The target is a winged helix-turn-helix transcriptional regulator from Schaedlerella, possibly only one domain of it; proteins of this family typically bind DNA. The binder is a nanobody of 122 residues. Residues are numbered sequentially along each chain.

Target sequence: MVQAEEKGKPEGDITKTTTKTLVKILGLMRERPDITAEELAEEIGITKNGIRYHIKKLKSQGKIVRIDPSKYGQWKVFDE

Starting nanobody: QVQLQESGGGLVQAGGSLRLSCAASGTISYLRRMGWYRQAPGKERELVASITYAGNTKYADSVKGRFTISRDNAKNTVYLQMNSLKPEDTAVYYCAVEARPAGRPREYDTYWGQGTQVTVSS

Modelled complex:
């Protein structure tokens, strides 16, 4: 019997790194609400796909929203 | 306008250390990248090290492991700690910053310092 699923590699193994990256993303969005994913990637030193993954997570957690997407948009950060 | 004040250069023996500082002032809304370039006589200006607002660093291969760049965002100041200096590190070192002036969305200009001489003797 062969299991094809890879389980047991929880996000917890990289939680410290992910948490630091998420804090940087939020800080950059506050400082520069017009910042793009490309600029976030360059600022932090990770891939654009990595940035998009973190943005999706932050949106799902209700920590950010994109305002006025018809003009490149701006980020609003909800500090709780 | 952005003004840059460099300090910390000088003469040092091989194997020694120097710390360069560069403070940016003026009407600045954001300093996205700050860094150091150097130019030896007869050579082109080259990147030594740079650092983004969020702390992402880049180094020339020739200085990796010997030089450390850092910045203090509250003071708009970038530092270059230069250890294990070699005669080939002799050059004029220029501070450079990519800045967005106040009141100008999405516009970045590069500003250059006047340069500070670093001389490493054998």
């Amino acid at each position: 019997m062969v299991q094809a699923e890879e389980k047991g590699k929880p996000e917890g193994d990289i939680t410290k790194t992910t948490t630091k990256t998420l804090v940087k993303i939020l800080g950059l969005m506050r400082e520069r609400p017009d910042i793009t994913a490309e600029e976030l990637a360059e600022e932090i030193g990770i891939t654009k796909n990595g940035i998009r993954y973190h943005i999706k997570k932050l949106k799902s957690q209700g920590k950010i929203v994109r305002i006025d997407p018809s003009k490149y948009g701006q980020w609003k950060v909800f500090d709780e | 306008q952005v003004q840059l004040q460099e300090s910390g250069g000088g003469l040092v023996q091989a194997g020694g250390s120097l710390r360069l500082s560069c403070a940016a002032s003026g009407t600045i809304s954001y300093l996205r990248r700050m860094g150091w370039y150097r130019q030896a006589p007869g050579k082109e200006r080259e990147l030594v090290a740079s650092i983004t607002y969020a702390g992402n660093t880049k180094y020339a291969d020739s200085v990796k492991g010997r030089f450390t760049i850092s910045r203090d965002n509250a003071k708009n100041t970038v530092y270059l700690q230069m250890n294990s200096l070699k005669p080939e590190d002799t050059a004029v070192y220029y501070c450079a910053v990519e800045a967005r002036p106040a009141g100008r969305p999405r516009e970045y200009d590069t500003y250059w310092g006047q340069g500070t001489q670093v001389t490493v003797s054998s």

The site on the target combines helix residues (K24, L28, E31, E39, E42, E43, I44) with loop residues (R32, P33, D34, I35, T36, G45, Y72). It is mostly acidic, with a small greasy patch around L28 and I44 and a positive charge at R32. In the starting model, the binder's CDR1 placed Y30 against the target's E31 and R32 and paired R33 with E42. In CDR2, T52, Y53 and A54 lay along E43 and L28, N56 reached the backbone of E42, and K58 paired with E42. In CDR3, R100 and R106 paired with D34, and Y108 hydrogen-bonded to the target's R32. These structures and binding effects are all computed estimates, which only experiments could confirm.

Following Y30S/G55Q/R100G, the binder–target complex was predicted to show unchanged binding. Y30 in CDR1 had touched E31 and R32 and hydrogen-bonded to E43; S30 kept only a slight contact with R32. Q55 in CDR2 met nothing steadily, and G100 in CDR3 gave up the salt bridge with D34, along with an uncomfortable closeness to the target's R32. The contacts don't explain why so much could go at no predicted cost. The running best stayed as it was.

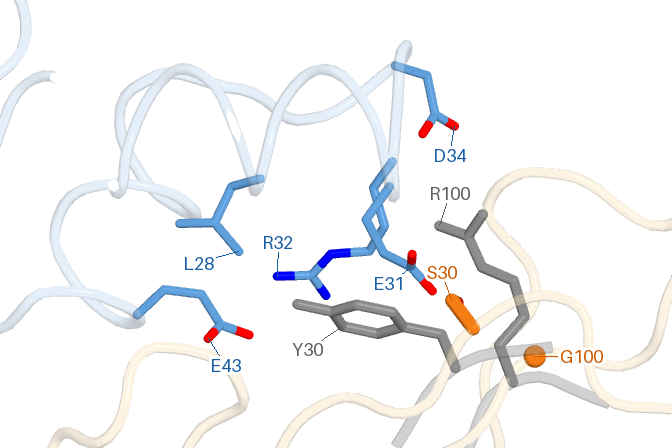
Y30S and R100G near the target's L28, E31, R32, D34 and E43, with the old side chains in gray, the new ones in orange and the target's residues in blue. Here and below, any dashes link polar atoms that lie close in one sampled model; the description keeps to bonds found in a majority of the models.

I'd call T57A/A102S/T110D a predicted loser for binding the target. T57 sits in CDR2, and A102 and T110 in CDR3; none had a steady contact with the target before or after. The contacts therefore give no reason for the result, and no single edit can be blamed. The running best was kept.

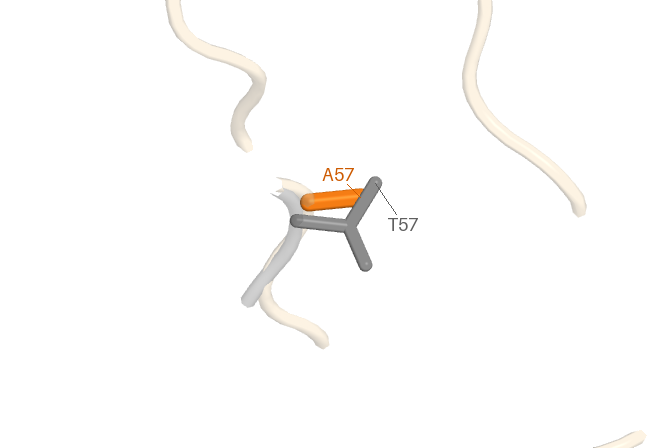
T57A in CDR2, where no target residue is close enough to be drawn.

The Y30W/Y53K/R106K variant was set against the running best, and its predicted binding to the target was found to be indistinguishable. W30 kept its predecessor's contacts and added L28. In CDR2, K53 exchanged an aromatic contact with L28 and E31 for a salt bridge with E31, keeping the backbone hydrogen bond to E43. In CDR3, K106 lost D34 and rested on Y72 instead. Each new side chain still found a partner, so gains and losses may have balanced. None of the edits was carried forward.

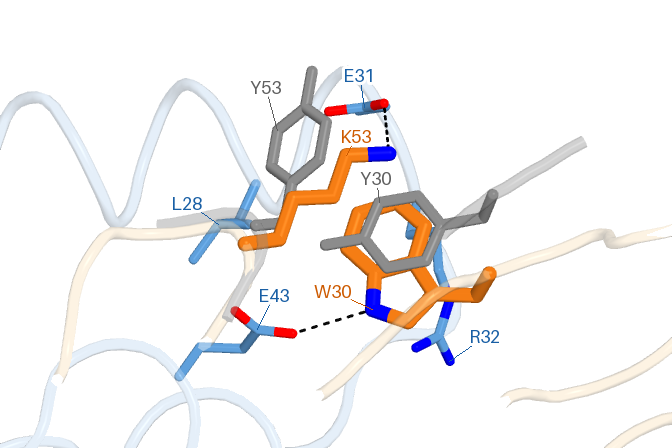
Y30W and Y53K near the target's L28, E31, R32 and E43.

Next to the running best, the R32G/N56H/R106Y variant was predicted to bind the target far worse. Before the edits, the binder's R32 in CDR1 made only slight contacts with the target's R32, E39 and E43. N56 in CDR2 hydrogen-bonded to the backbone of E42 and touched I44 and G45, while R106 in CDR3 held D34. The model gave no trustworthy placement for the variant, so its new contacts can't be read. Losing the positive charge facing D34 may have contributed. The running best stood.

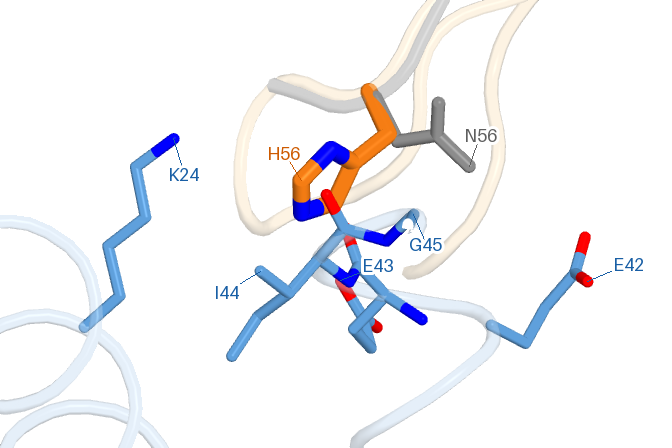
N56H near the target's K24, E42, E43, I44 and G45, with the variant laid onto the earlier design's pose.

Following A54Q/K58D/Y108Q, the complex was predicted to show severely impaired binding. A54 in CDR2 had lain against L28 and E43 with backbone hydrogen bonds to K24 and E43, K58 in CDR2 had paired with E42, and Y108 in CDR3 had hydrogen-bonded to the target's R32. The variant's pose was again too uncertain to interpret. K58D set a negative charge where a positive one had met E42, so repulsion is a likely part of the cost. The running best was unchanged.

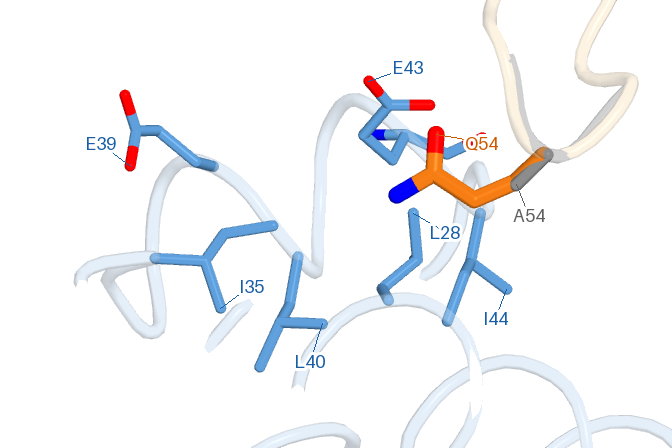
A54Q near the target's L28, I35, E39, L40, E43 and I44, with the variant laid onto the earlier design's pose.

I'd call N56L/R100Y/R106T a heavy predicted loser for binding the target. N56 had bonded to the backbone of E42, which leucine's side chain cannot do, and R100 and R106 had both paired with D34. No reliable pose emerged to show what replaced these contacts. The shared loss of polar and charged partners probably mattered, though the three edits can't be separated. None was kept.

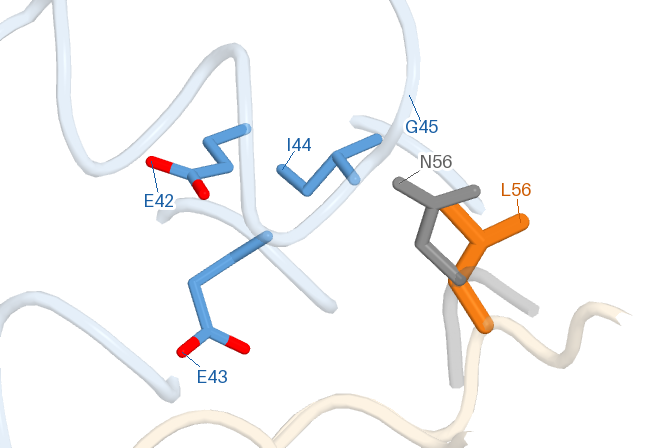
N56L near the target's E42, E43, I44 and G45.

The R32I/D109E/T110P variant was set against the running best, and its predicted binding to the target was found to be superior. I32 in CDR1 made the same slight contacts with the target's R32, E39 and E43 as the arginine had. E109 and P110, late in CDR3, met nothing steadily, like the residues they replaced. Around them, Y30 left E31 and E43 for D34, the backbone of L31 gained a hydrogen bond to the target's R32, and R100 no longer crowded that arginine. Removing a positive charge near the target's R32 may have helped, but the edits came together. All three were carried forward.

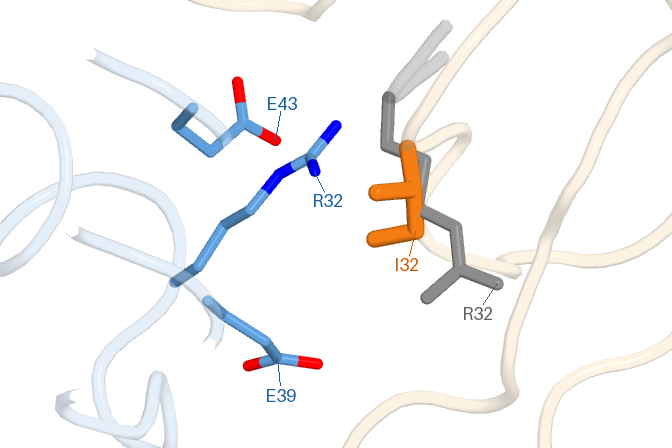
R32I near the target's R32, E39 and E43.

Next to the running best, the Y30F/L31V/R100H variant was predicted to bind the target far worse. Y30 had touched R32 and D34 and hydrogen-bonded to D34, L31 had held R32 through its backbone, and R100 had paired with D34 and E39. The variant's contacts couldn't be read with any confidence. Phenylalanine has no hydroxyl, and histidine carries at most a partial charge, so weaker polar contact with the acids is a plausible cause. The three edits were dropped.

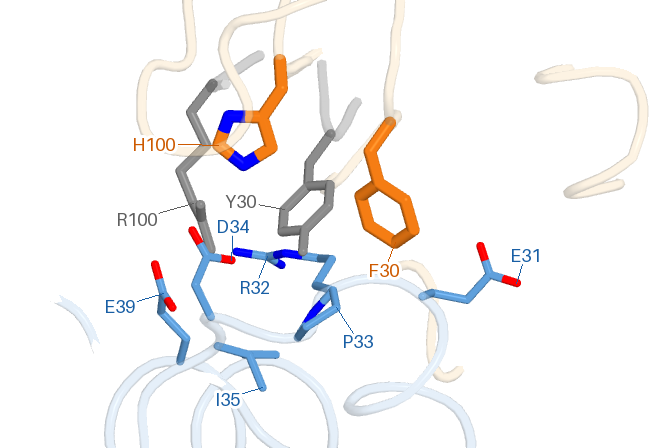
Y30F and R100H near the target's E31, R32, P33, D34, I35 and E39.

Following P105L, the complex was predicted to show severely impaired binding. P105, in CDR3, had rested against T36 and Y72. The model lost its confident pose, so leucine's own contacts are unknown. Both side chains are nonpolar, so greasiness alone evidently wasn't enough; proline's rigidity may have been what counted. The running best kept P105.

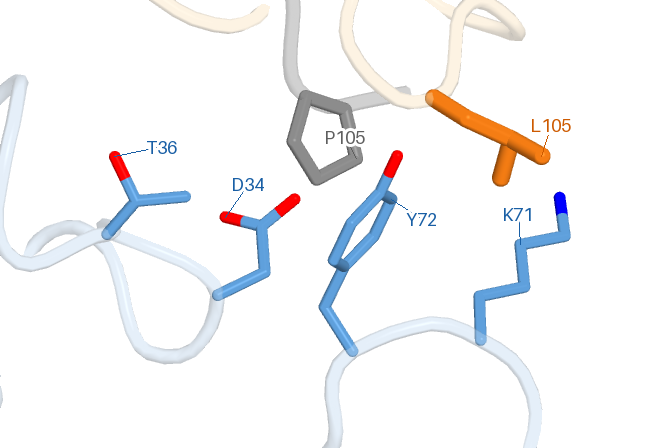
P105L near the target's D34, T36, K71 and Y72, with the variant laid onto the earlier design's pose.

I'd call I32R/A102P/P105L a predicted loser for binding the target. R32 touched E39 and E43 only slightly, P102 gave up a faint contact with D34, and L105 left T36 and Y72 for a slight contact with D34. Y30 swung back from D34 to E31 and E43, L31 lost its backbone bond, and R100 again sat near the target's R32. The lost contact at T36 and Y72 may have contributed. Why P105L cost less here than alone, the contacts don't say. The running best remained.

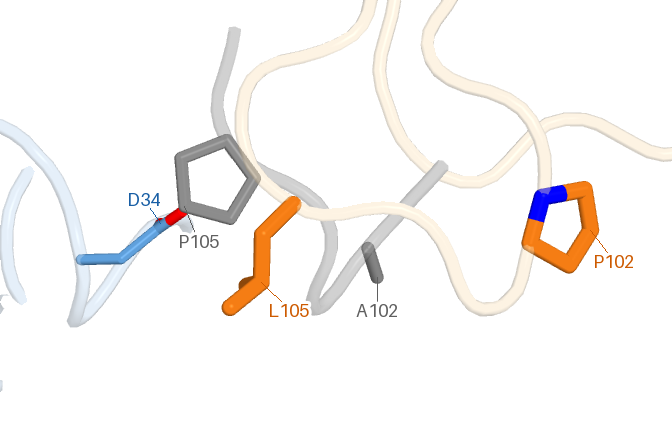
P105L and A102P near the target's D34, with the old binder laid onto the new pose.

The I32R variant was set against the running best, and its predicted binding to the target was found to be inferior. This lone edit restored the starting residue in CDR1, with the same slight contacts as isoleucine. Yet the whole pose shifted: Y30 left D34 for E31, L31 lost its backbone bond, and R100 came close to the target's R32, while R106 gained the backbone of D34. Extra positive charge near the target's R32 may be the cause. I32 stayed.

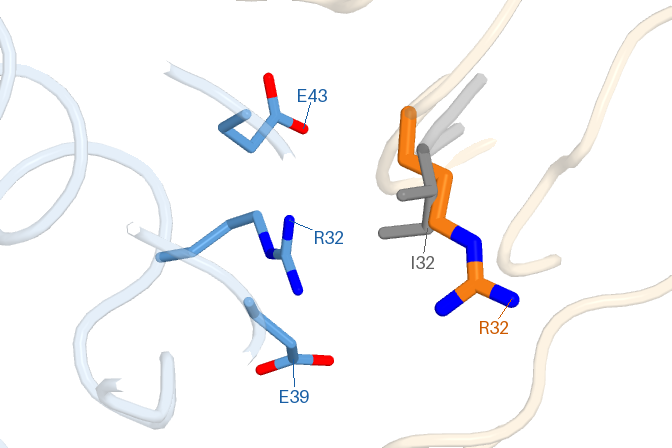
I32R near the target's R32, E39 and E43.

Next to the running best, the Y108R variant was predicted to bind the target better. By now Y108 in CDR3 was touching E39 and hydrogen-bonding to it; R108 gave that up for a salt bridge with E42. A positive charge probably suits this acidic stretch of helix better than a neutral ring. This was a single edit, so the predicted gain belongs to it, and R108 was carried forward.

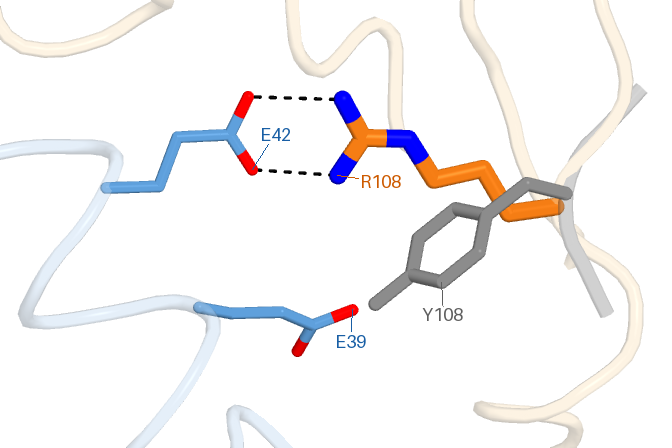
Y108R near the target's E39 and E42.

Following L31I/I32R/G103Y, the complex was predicted to show severely impaired binding. L31 had held the target's R32 through its backbone, I32 had made slight contacts with R32, E39, E42 and E43, and G103 in CDR3 had offered a backbone hydrogen bond to D34. The resulting pose was too doubtful to compare. Tyrosine's bulk at 103 may have disturbed that close backbone contact, but the edits weren't separated. The running best stood.

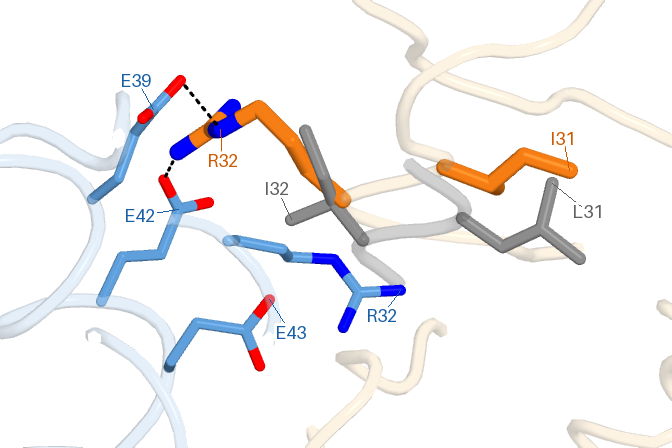
I32R and L31I near the target's R32, E39, E42 and E43.

I'd call R108S a heavy predicted loser for binding the target. S108 had no steady contact where R108 had paired with E42. Y30 also lost D34, L31 lost its backbone bond, and R100 moved near the target's R32; small gains by A54 at K24 and N56 at G45 didn't compensate. Serine is short and uncharged, so it probably couldn't replace the salt bridge. R108 was retained.

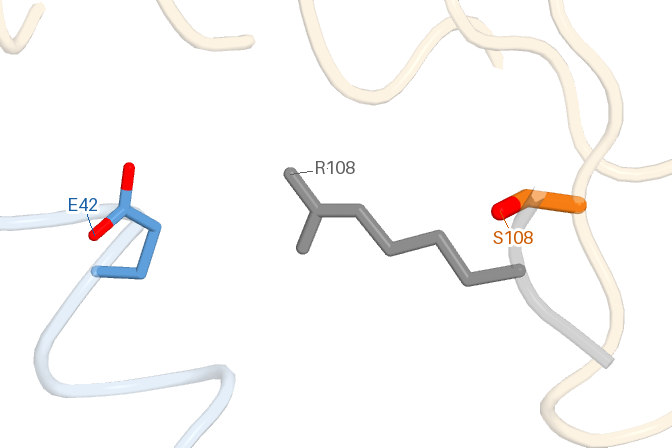
R108S near the target's E42.

The I32F variant was set against the running best, and its predicted binding to the target was found to be inferior. F32 gained a firmer contact with E39. Elsewhere, T52 lost its contact with E42 and its hydrogen bond to E43, A54 left L28, and the binder's E98 came near E42, acid against acid. The larger ring may have pushed neighboring contacts out of place. I32 stayed.

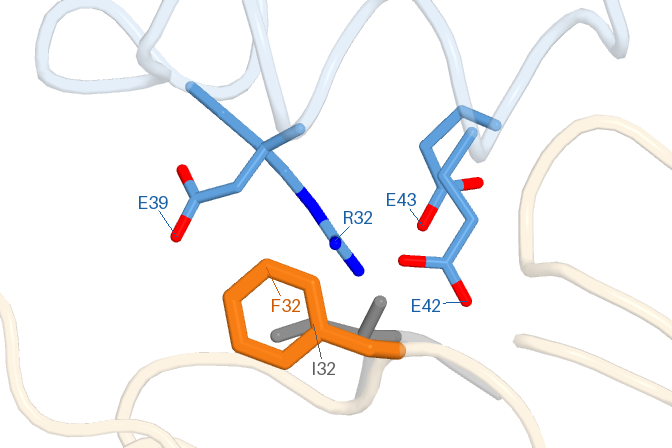
I32F near the target's R32, E39, E42 and E43.

Next to the running best, the L31I/I32R/R100Q variant was predicted to bind the target far worse. I31 lost the backbone bond to the target's R32, R32 made only slight contacts, and Q100 merely grazed R32 and D34 where R100 had paired with D34 and E39. Y30 exchanged D34 for E43. Glutamine's lack of charge probably accounts for part of the loss. No edit was kept.

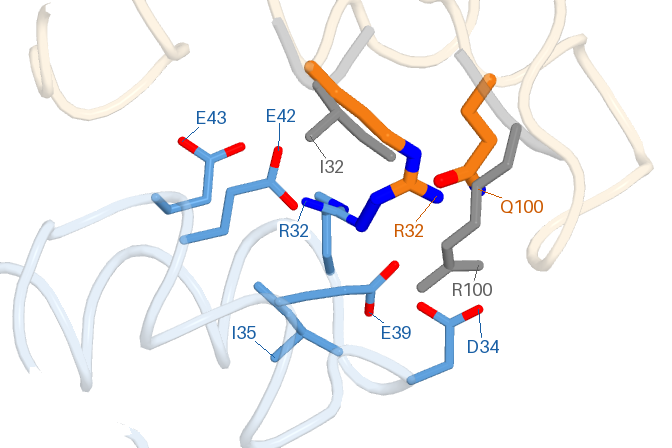
I32R and R100Q near the target's R32, D34, I35, E39, E42 and E43.

Following I32R/E107K/R108Y, the complex was predicted to show severely impaired binding. R32 paired with E39 but sat near the target's R32, K107 in CDR3 touched nothing steadily, and Y108 traded the salt bridge with E42 for a hydrogen bond to R32. The pose shifted, with Y30 leaving D34 for E31 and E43. Losing the charge pair at E42 likely hurt, though the edits came together. The running best was unchanged.

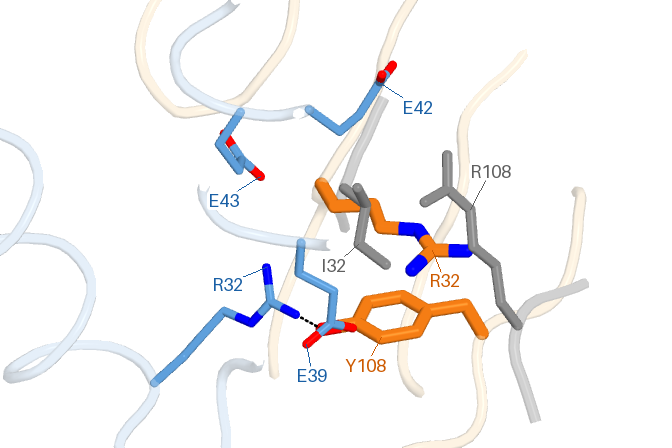
I32R and R108Y near the target's R32, E39, E42 and E43.

The overall best was therefore the starting nanobody with R32I/Y108R/D109E/T110P, predicted to bind far better than the start, through an interface modelled with moderate confidence.

Final design: QVQLQESGGGLVQAGGSLRLSCAASGTISYLIRMGWYRQAPGKERELVASITYAGNTKYADSVKGRFTISRDNAKNTVYLQMNSLKPEDTAVYYCAVEARPAGRPREREPYWGQGTQVTVSS

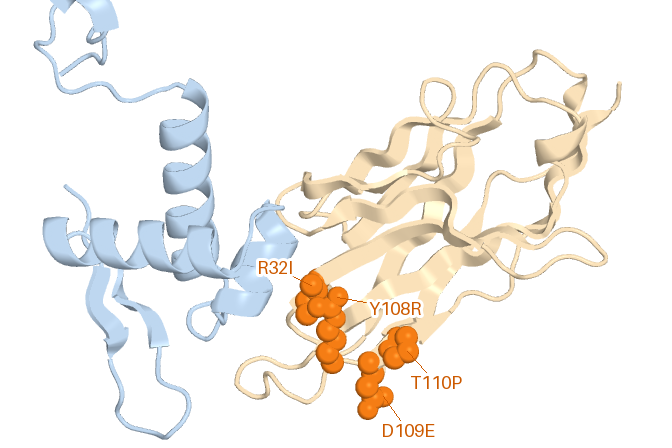
The whole final complex, with the target in pale blue, the binder in pale orange and the side chains that differ from the start as orange spheres.

For this target, the predictions favor positive charge aimed at its acids. The clearest case is position 108, where arginine facing E42 did better than tyrosine and far better than serine. R100, facing D34 and E39, looks similar: tyrosine, histidine and glutamine all came with large predicted losses, though always beside other edits, and glycine cost nothing in the starting design. At 106, lysine was tolerated, while tyrosine and threonine appeared only in failing combinations. K58 faces E42, and an acid there is best avoided.

Position 32 favors a medium-sized, uncharged side chain: isoleucine outdid both arginine and phenylalanine when each was tried alone. P105, against Y72, is best left as proline. N56 seems to need its polar side chain for the backbone of E42, and A54 and G103 may need to stay small, but these three rest on combined edits. Y30 is less certain, since serine and tryptophan cost nothing in company while phenylalanine sat in a poor combination. Finally, residues without target contacts aren't automatically free to change, as T57A/A102S/T110D showed.